User: The target is a carboxymuconolactone decarboxylase family protein from Alphaproteobacteria.

Target sequence: MPNLLDKDSPLDLRSREIVILRTTANRGCEYEWGVHVAIFGEAAKLTKEQVHATVVDNPTCWTSSELRLIQAVDQLCKQAVLHDNVQEQFITDWDTKEQLEILALVGNYTTISLVANVAGLPSEPFATRFPLKGSG

Starting minibinder: EEDYNERLNTRFSTATFERILDVMDEQLDILEALYDEVREEKEEAEEEGEDEELVEELQELLDAIQVVYGVAKEAKEEFKGLYEKWKELQ

This is the structural model for those sequences.
């Protein structure tokens, strides 16, 4: 069977986590989003402002390429296609293997989010909570 | 909030989670089989001196399957974590 996943991942950790956090945010999955922020946020070099921006849009905190990635994830989550300019930029920004990993991450973390949401999993004690989501 | 979590948690059962794990395993098995088939096609194309462009396309397909398999395997491990958390709440 093929190579180990971590060693052969085309995407760097930061790009992977941006995709995962934005996908889980699109699905409203605080459980999975919060676990990923807590475990990988600092390693991915995401600032608190950027973590917040995966949930509540703040285009000024991202590089241009990161903002385009977020826009691509949004279209994939909402429409399951990339349209117009976003598709052209996506294939320019990422090589074929990176493109496929992004698509696979969006798909698989959508599934994870749906299961966690429908199962009603409360956040882990260590996990970060959604901004603006007051518990009381 | 505790009542909310209790009601949602009773929607699923151990059979539900095990069924999802079975589907994920089946998907991984399908990707493995596809990888092996494409690898054999590439080896055959190389032995027959087929068009270099075809060999390159087959290699790109192998790479693609590898990426998707890797992400799917990670997703299965994440899902196992969801299942363990759900079990704690029962």
């Amino acid at each position: 069977m093929p190579n180990l996943l971590d060693k052969d991942s085309p995407l760097d950790l930061r790009s992977r986590e941006i995709v995962i956090l934005r996908t889980t945010a699109n699905r409203g999955c605080e459980y999975e989003w919060g676990v990923h922020v807590a475990i990988f946020g600092e390693a991915a070099k995401l600032t608190k402002e950027q973590v917040h921006a995966t949930v509540v849009d703040n285009p000024t905190c991202w590089t241009s390429s990161e903002l385009r990635l977020i826009q691509a994830v949004d279209q994939l989550c909402k429409q399951a296609v990339l349209h117009d300019n976003v598709q052209e930029q996506f294939i320019t920004d990422w090589d074929t293997k990176e493109q496929l990993e992004i698509l696979a991450l969006v798909g698989n973390y959508t599934t994870i989010s749906l299961v966690a949401n429908v199962a009603g999993l409360p956040s882990e004690p260590f996990a970060t909570r959604f901004p603006l989501k007051g518990s009381g | 909030e505790e009542d909310y979590n209790e009601r949602l948690n009773t929607r699923f059962s151990t059979a539900t989670f095990e069924r999802i794990l079975d589907v994920m395993d089946e998907q991984l098995d399908i990707l493995e089989a596809l990888y092996d088939e494409v690898r054999e096609e590439k080896e055959e194309a190389e032995e027959e001196g087929e068009d270099e462009e075809l060999v390159e396309e087959l290699q790109e397909l192998l790479d693609a399957i590898q990426v998707v398999y890797g992400v799917a395997k990670e997703a299965k491990e994440e899902f196992k974590g969801l299942y363990e958390k759900w079990k704690e709440l029962q």

Expert: All structures and effects discussed here are model predictions, untested by experiment.

User: The starting binder is our reference. Its Ala75 touches target Asn108, and its Leu89 touches target Pro122. What do A75I and L89K do?

Expert: They are predicted to weaken binding, so the reference stays. The binder cannot be placed reliably. Isoleucine may crowd Asn108, or lysine may suit the proline ring poorly.

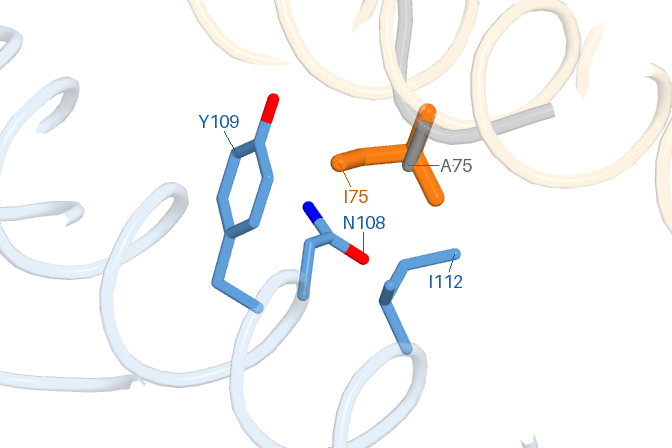
A75I near target Asn108, Tyr109 and Ile112, with the old side chain gray, the new one orange and target residues blue. Throughout, dashed lines are the polar contacts of just the one model drawn; the text follows the consensus of the predictions, so the two can differ.

User: And N9D with F17T? Binder Asn9 grazes target Ala119 and Gly120, while Phe17 grazes Val115 and Ala119.

Expert: Predicted affinity falls, and the pair is dropped. The binding position again becomes uncertain. Such faint contacts explain little, though removing phenylalanine might loosen the binder's own core.

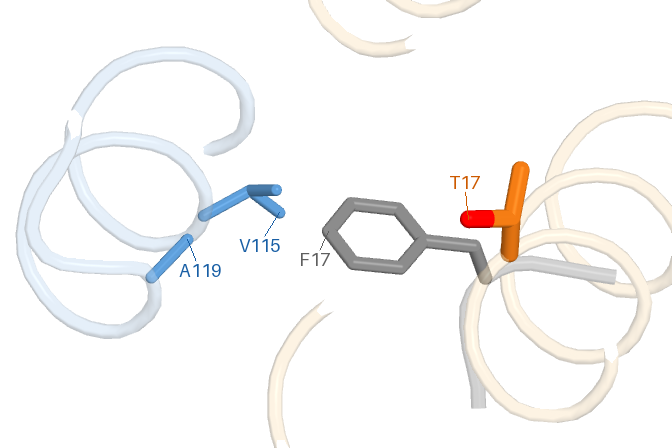
F17T beside target Val115 and Ala119.

User: What about E1Y and Y35S? Binder Glu1 has no lasting target partner, and Tyr35 rests against target Pro2.

Expert: The design ranks about the same and is not kept. Neither new residue engages the target consistently, suggesting the Pro2 contact is dispensable.

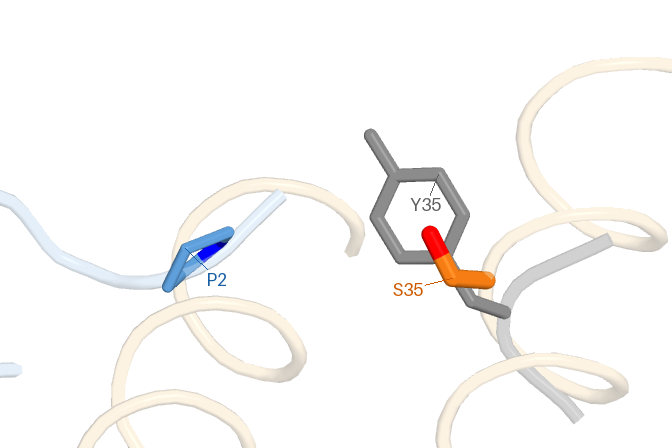
Y35S near target Pro2.

User: Next come V71L and E78V. Binder Val71 touches target Ala104, Leu105 and Asn108. Glu78 hydrogen-bonds to target His36 and Tyr109 and touches Ile112, near the like-charged Glu32.

Expert: Predicted affinity holds level, so the reference stands. Leu71 adds target Glu101 and a backbone hydrogen bond with Asn108, while Val78 keeps only Ile112. Lost hydrogen bonds may be offset by new contact and less repulsion.

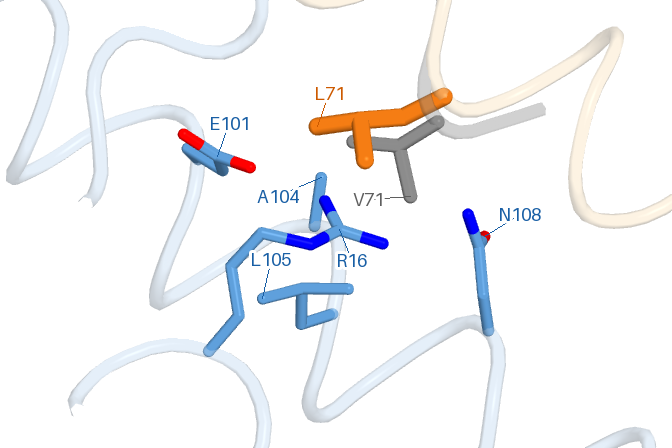
V71L among target Arg16, Glu101, Ala104, Leu105 and Asn108.

User: What about A75G with K85Y? Binder Ala75 meets target Asn108, and Lys85 forms a salt bridge with target Glu124.

Expert: Predicted affinity rises sharply, making this the new reference. Tyr85 lies against target Tyr31 and the loop from Pro122 to Pro125, hydrogen-bonding to the Ser123 backbone. Gly75 only skims Asn108 and Ile112. The broad ring probably offers more than the salt bridge did, although glycine may also help the helix fit.

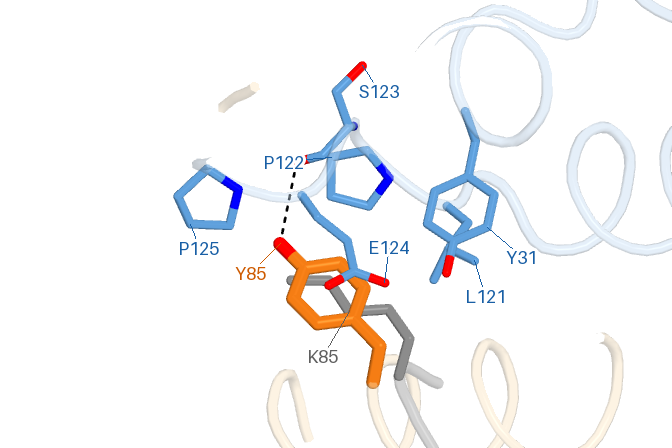
K85Y with target Tyr31 and Leu121 through Pro125.

User: And V71I with E74P? Binder Val71 sits against target Ala104, Leu105 and Asn108, while Glu74 pairs with target Arg16.

Expert: This design ranks worse and is set aside. Ile71 keeps the same partners, but the salt bridge goes, along with contacts to target Leu5 and Pro10. Proline or the bulkier isoleucine may shift the helix.

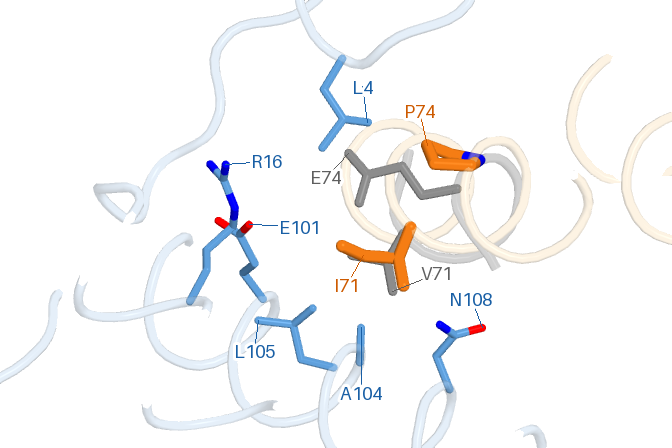
V71I and E74P near target Leu4, Arg16, Leu105 and Asn108.

User: Suppose E74P, at that same salt bridge, comes with F79Y. Binder Phe79 touches target Val115.

Expert: Predicted binding is essentially unchanged, and the reference stays. Tyr79 keeps Val115, Pro74 brushes target Leu5, and contacts around the target's N-terminus rearrange. The salt bridge seems optional, which casts suspicion on V71I in the previous design without isolating it.

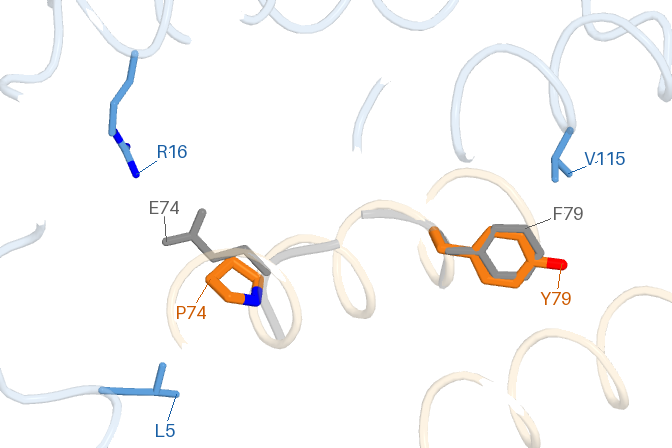
F79Y and E74P with target Leu5, Arg16 and Val115.

User: What happens with E32Y and Y85I? Binder Glu32 grazes target Leu5, and Tyr85 spans target Tyr31 and the Pro122 to Pro125 loop.

Expert: Predicted affinity decreases steeply, so both are discarded. No reliable complex emerges. Isoleucine lacks tyrosine's flat ring and hydroxyl, a likely cause, though E32Y could contribute.

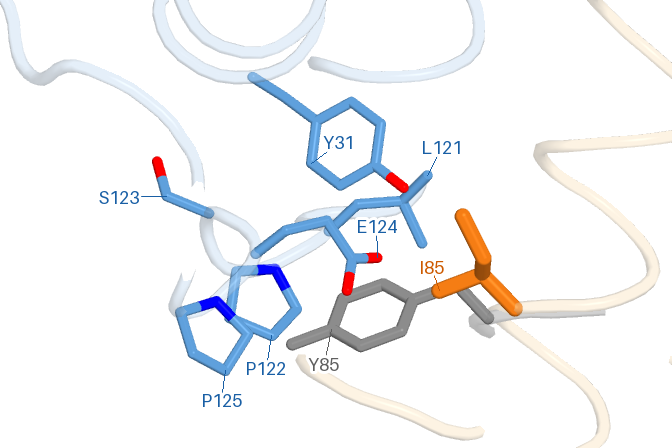
Y85I beside target Tyr31 and Leu121 through Pro125.

User: Consider Y69F and E78L. Binder Tyr69 touches target Leu5. Glu78 hydrogen-bonds to target His36 and lies against Tyr109 and Ile112.

Expert: The pair is predicted to weaken binding and is not kept. Phe69 loses Leu5, Leu78 loses His36, and binder Gln66 loses its hydrogen bond to the target's Leu4 backbone. Since valine at 78 was tolerated earlier, the loss of glutamate may not be the main cause.

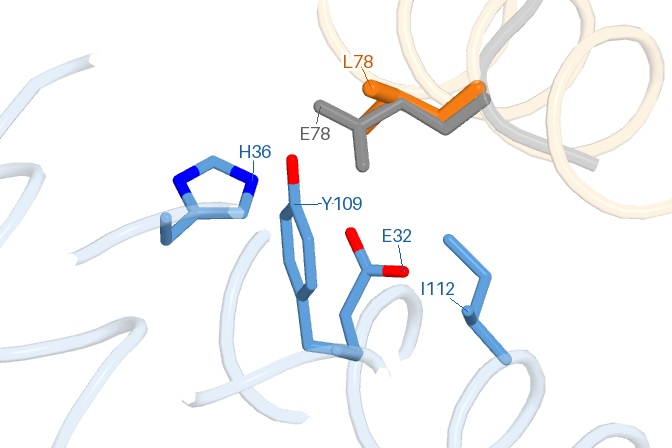
E78L among target Glu32, His36, Tyr109 and Ile112.

User: And G81V with Y85K? Binder Gly81 skims target Tyr31, which Tyr85 contacts along with the target loop.

Expert: The design ranks far worse and is dropped. Its placement on the target is uncertain. Losing Tyr85 again accompanies a large decline, supporting its importance, although branched valine could also fit poorly.

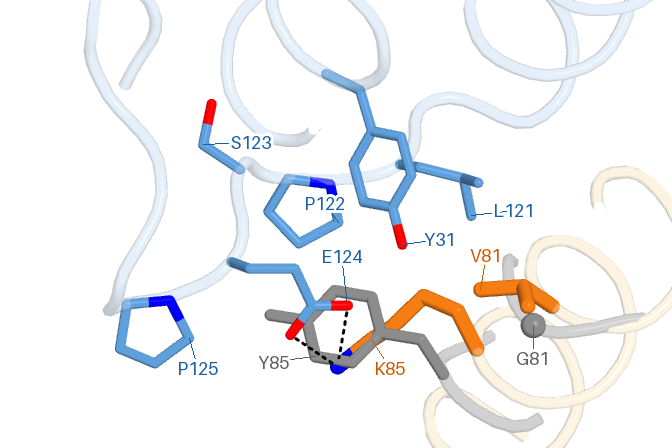
Y85K and G81V near target Tyr31 and Leu121 through Pro125.

User: What do V67I and V68L do? Binder Val67 touches target Pro10, Leu100 and Glu101, and Val68 touches Leu100.

Expert: Predicted affinity increases, and this becomes the reference. Both keep their partners, and Ile67 also reaches target Lys97. Slightly larger hydrophobic side chains probably fill the space around Leu100 better, though their separate shares are unknown.

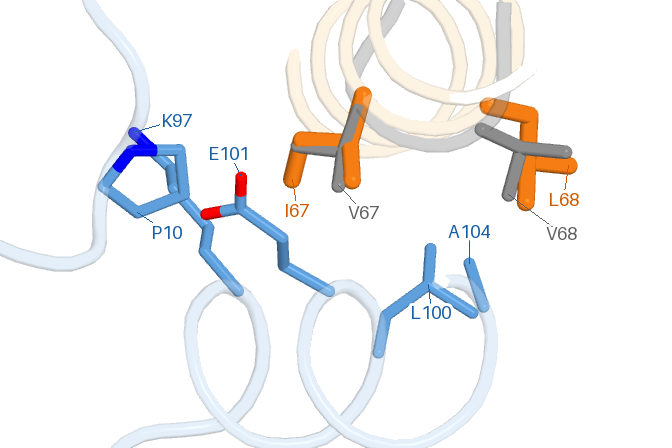
V67I and V68L with target Pro10, Lys97, Leu100, Glu101 and Ala104.

User: How about Y35F with L68F? Binder Tyr35 rests on target Leu4 and Leu5, and Leu68 on Leu100.

Expert: Predicted affinity hardly moves, so neither is adopted. Phe35 retains both leucines, while Phe68 trades Leu100 for target Ala104, apparently an even exchange.

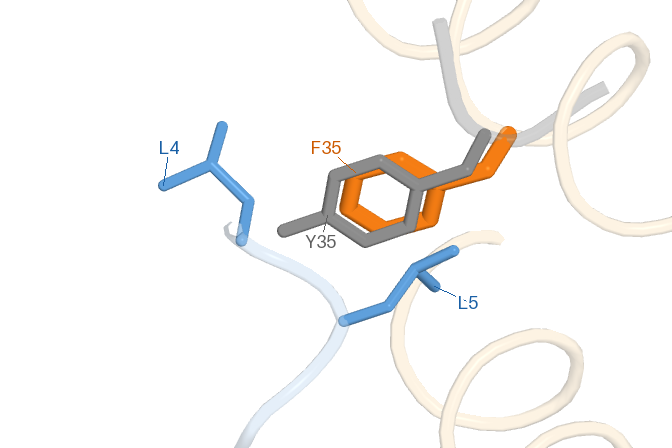
Y35F beside target Leu4 and Leu5.

User: And R39H with E78D? Binder Arg39 grazes target Leu4, and Glu78 hydrogen-bonds to target His36 and Tyr109.

Expert: It ranks level with the reference, which stays. His39 remains peripheral. Asp78 loses target Ile112 but preserves both hydrogen bonds, so a shorter acid seems adequate.

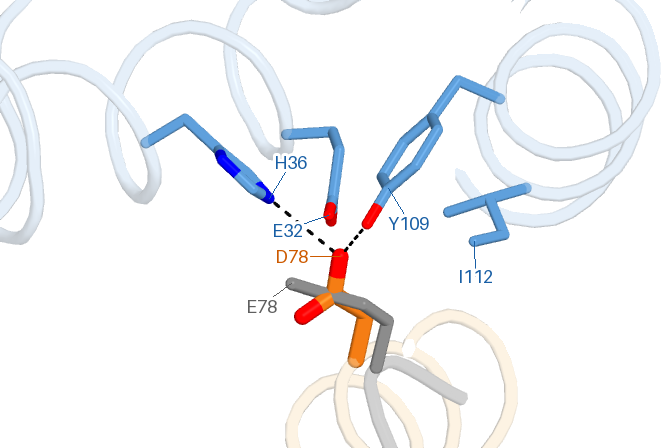
E78D among target Glu32, His36, Tyr109 and Ile112.

User: What about R39E and G81A? Binder Arg39 brushes target Leu4, while Gly81 brushes target Tyr31 and Glu124.

Expert: Predicted binding stays similar, and the reference is retained. Glu39 makes no lasting contact, Ala81 only skims Tyr31, and binder Tyr85 loses target Pro125. A methyl group is probably too small to add much here.

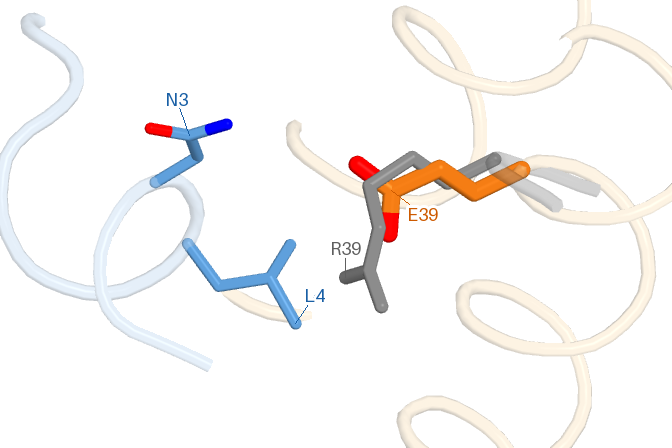
R39E near target Asn3 and Leu4.

User: Then R39F and E74I? Binder Arg39 lies at the edge of target Leu4. Glu74 pairs with target Arg16 and hydrogen-bonds to Tyr109.

Expert: There is no clear change in predicted affinity, so we keep the reference. Phe39 finds no partner, and Ile74 merely grazes Arg16 and Tyr109. Again, the salt bridge appears expendable.

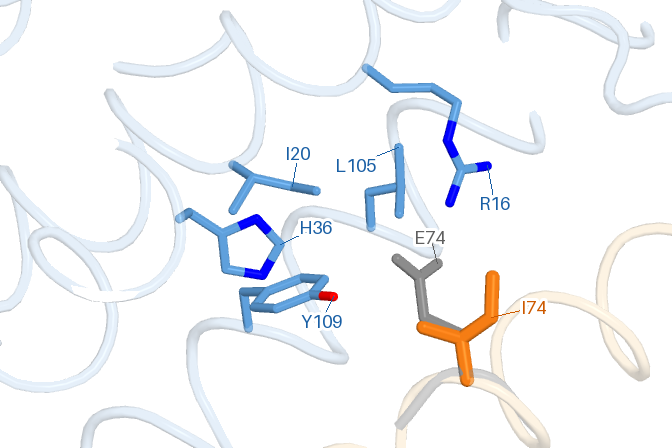
E74I near target Arg16, Ile20, His36, Leu105 and Tyr109.

User: What follows from F79L with G81F? Binder Phe79 touches target Val115, and Gly81 skims target Tyr31 and Glu124.

Expert: They are predicted to strengthen binding, giving a new reference. Leu79 keeps Val115, while Phe81 reaches target Val35 and Phe126. Covering that hydrophobic patch probably outweighs lost contacts with target Ala116 and Pro122, although F79L may contribute too.

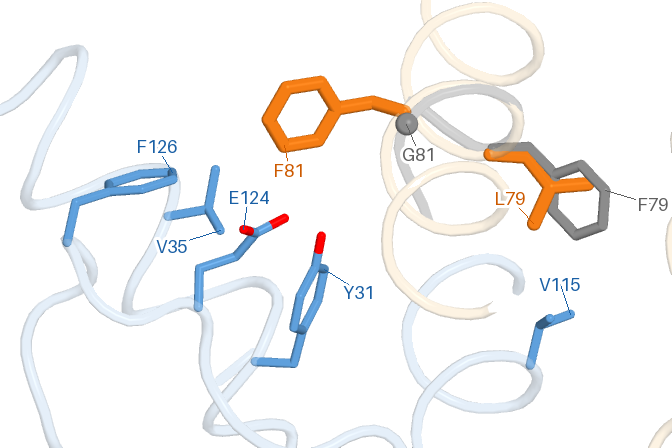
G81F and F79L with target Tyr31, Val35, Val115, Glu124 and Phe126.

User: And Y35F with R39M? Binder Tyr35 touches target Leu4 and Leu5, and Arg39 grazes Leu4.

Expert: The design ranks about the same and is not adopted. Neither new residue holds the target consistently, again suggesting that these positions contribute little.

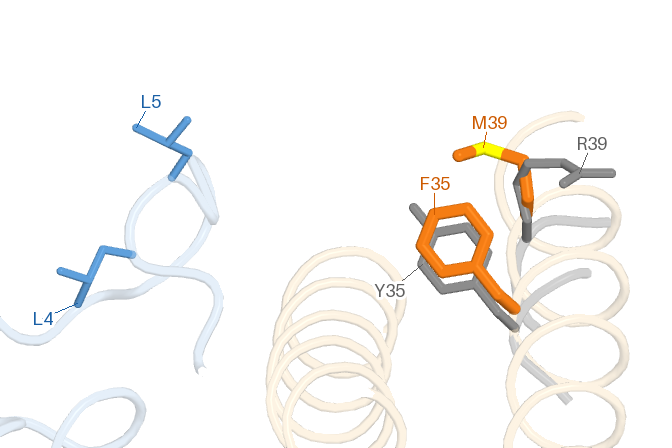
Y35F and R39M near target Leu4 and Leu5.

User: What about L68F with L82I? Binder Leu68 meets target Leu100, and Leu82 meets target Tyr31 and Leu121.

Expert: Predicted affinity falls, so the reference stands. Both keep their partners and Phe68 adds target Ala104, but binder Phe81 loses target Phe126 and Glu74 loses Tyr109. L68F was tolerated before, so isoleucine's branching near the backbone may be disturbing its neighbors.

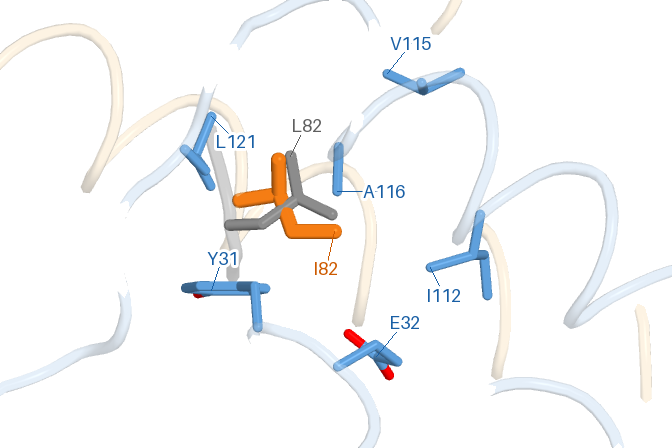
L82I among target Tyr31, Glu32, Ile112, Val115, Ala116 and Leu121.

User: Which design is best overall, and what does this target want?

Expert: The best carries V67I, V68L, A75G, F79L, G81F and K85Y. It ranks far better than the start, with a confidently predicted interface.

Its sequence: EEDYNERLNTRFSTATFERILDVMDEQLDILEALYDEVREEKEEAEEEGEDEELVEELQELLDAIQILYGVAKEGKEELKFLYEYWKELQ

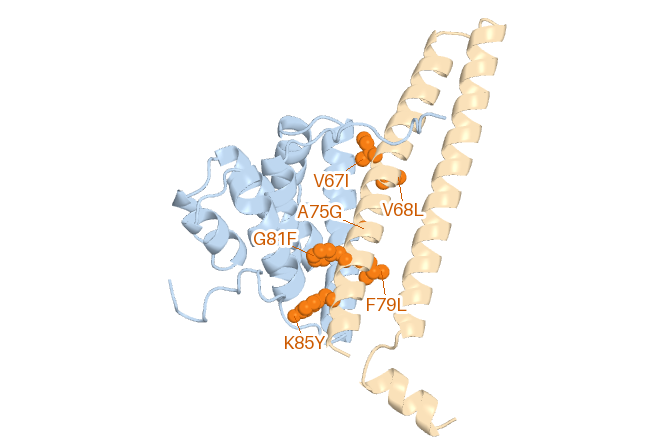
The final complex, with the target pale blue, the binder pale orange and side chains that differ from the start as orange spheres.

The predictions favor an interface carried mainly by the binder's third helix. At one end, they favor Tyr85 against target Tyr31 and the loop around Ser123, Phe81 over Val35 and Phe126, and Leu82 against Leu121. At the other, they favor the medium-sized hydrophobic Ile67 and Leu68 around target Leu100. Between them, the best design has valine at 71, glycine at 75 and leucine at 79. An acid at 78 can hydrogen-bond to target His36 and Tyr109, though it is not essential. Binder positions 35, 39 and 74 appear permissive.

Replacing Tyr85 is the clearest thing to avoid. Isoleucine at 71, 75 or 82, valine at 81, threonine at 17 and the Y69F and E78L pair also warrant caution. Because replacements all came in pairs, these individual preferences remain inferences.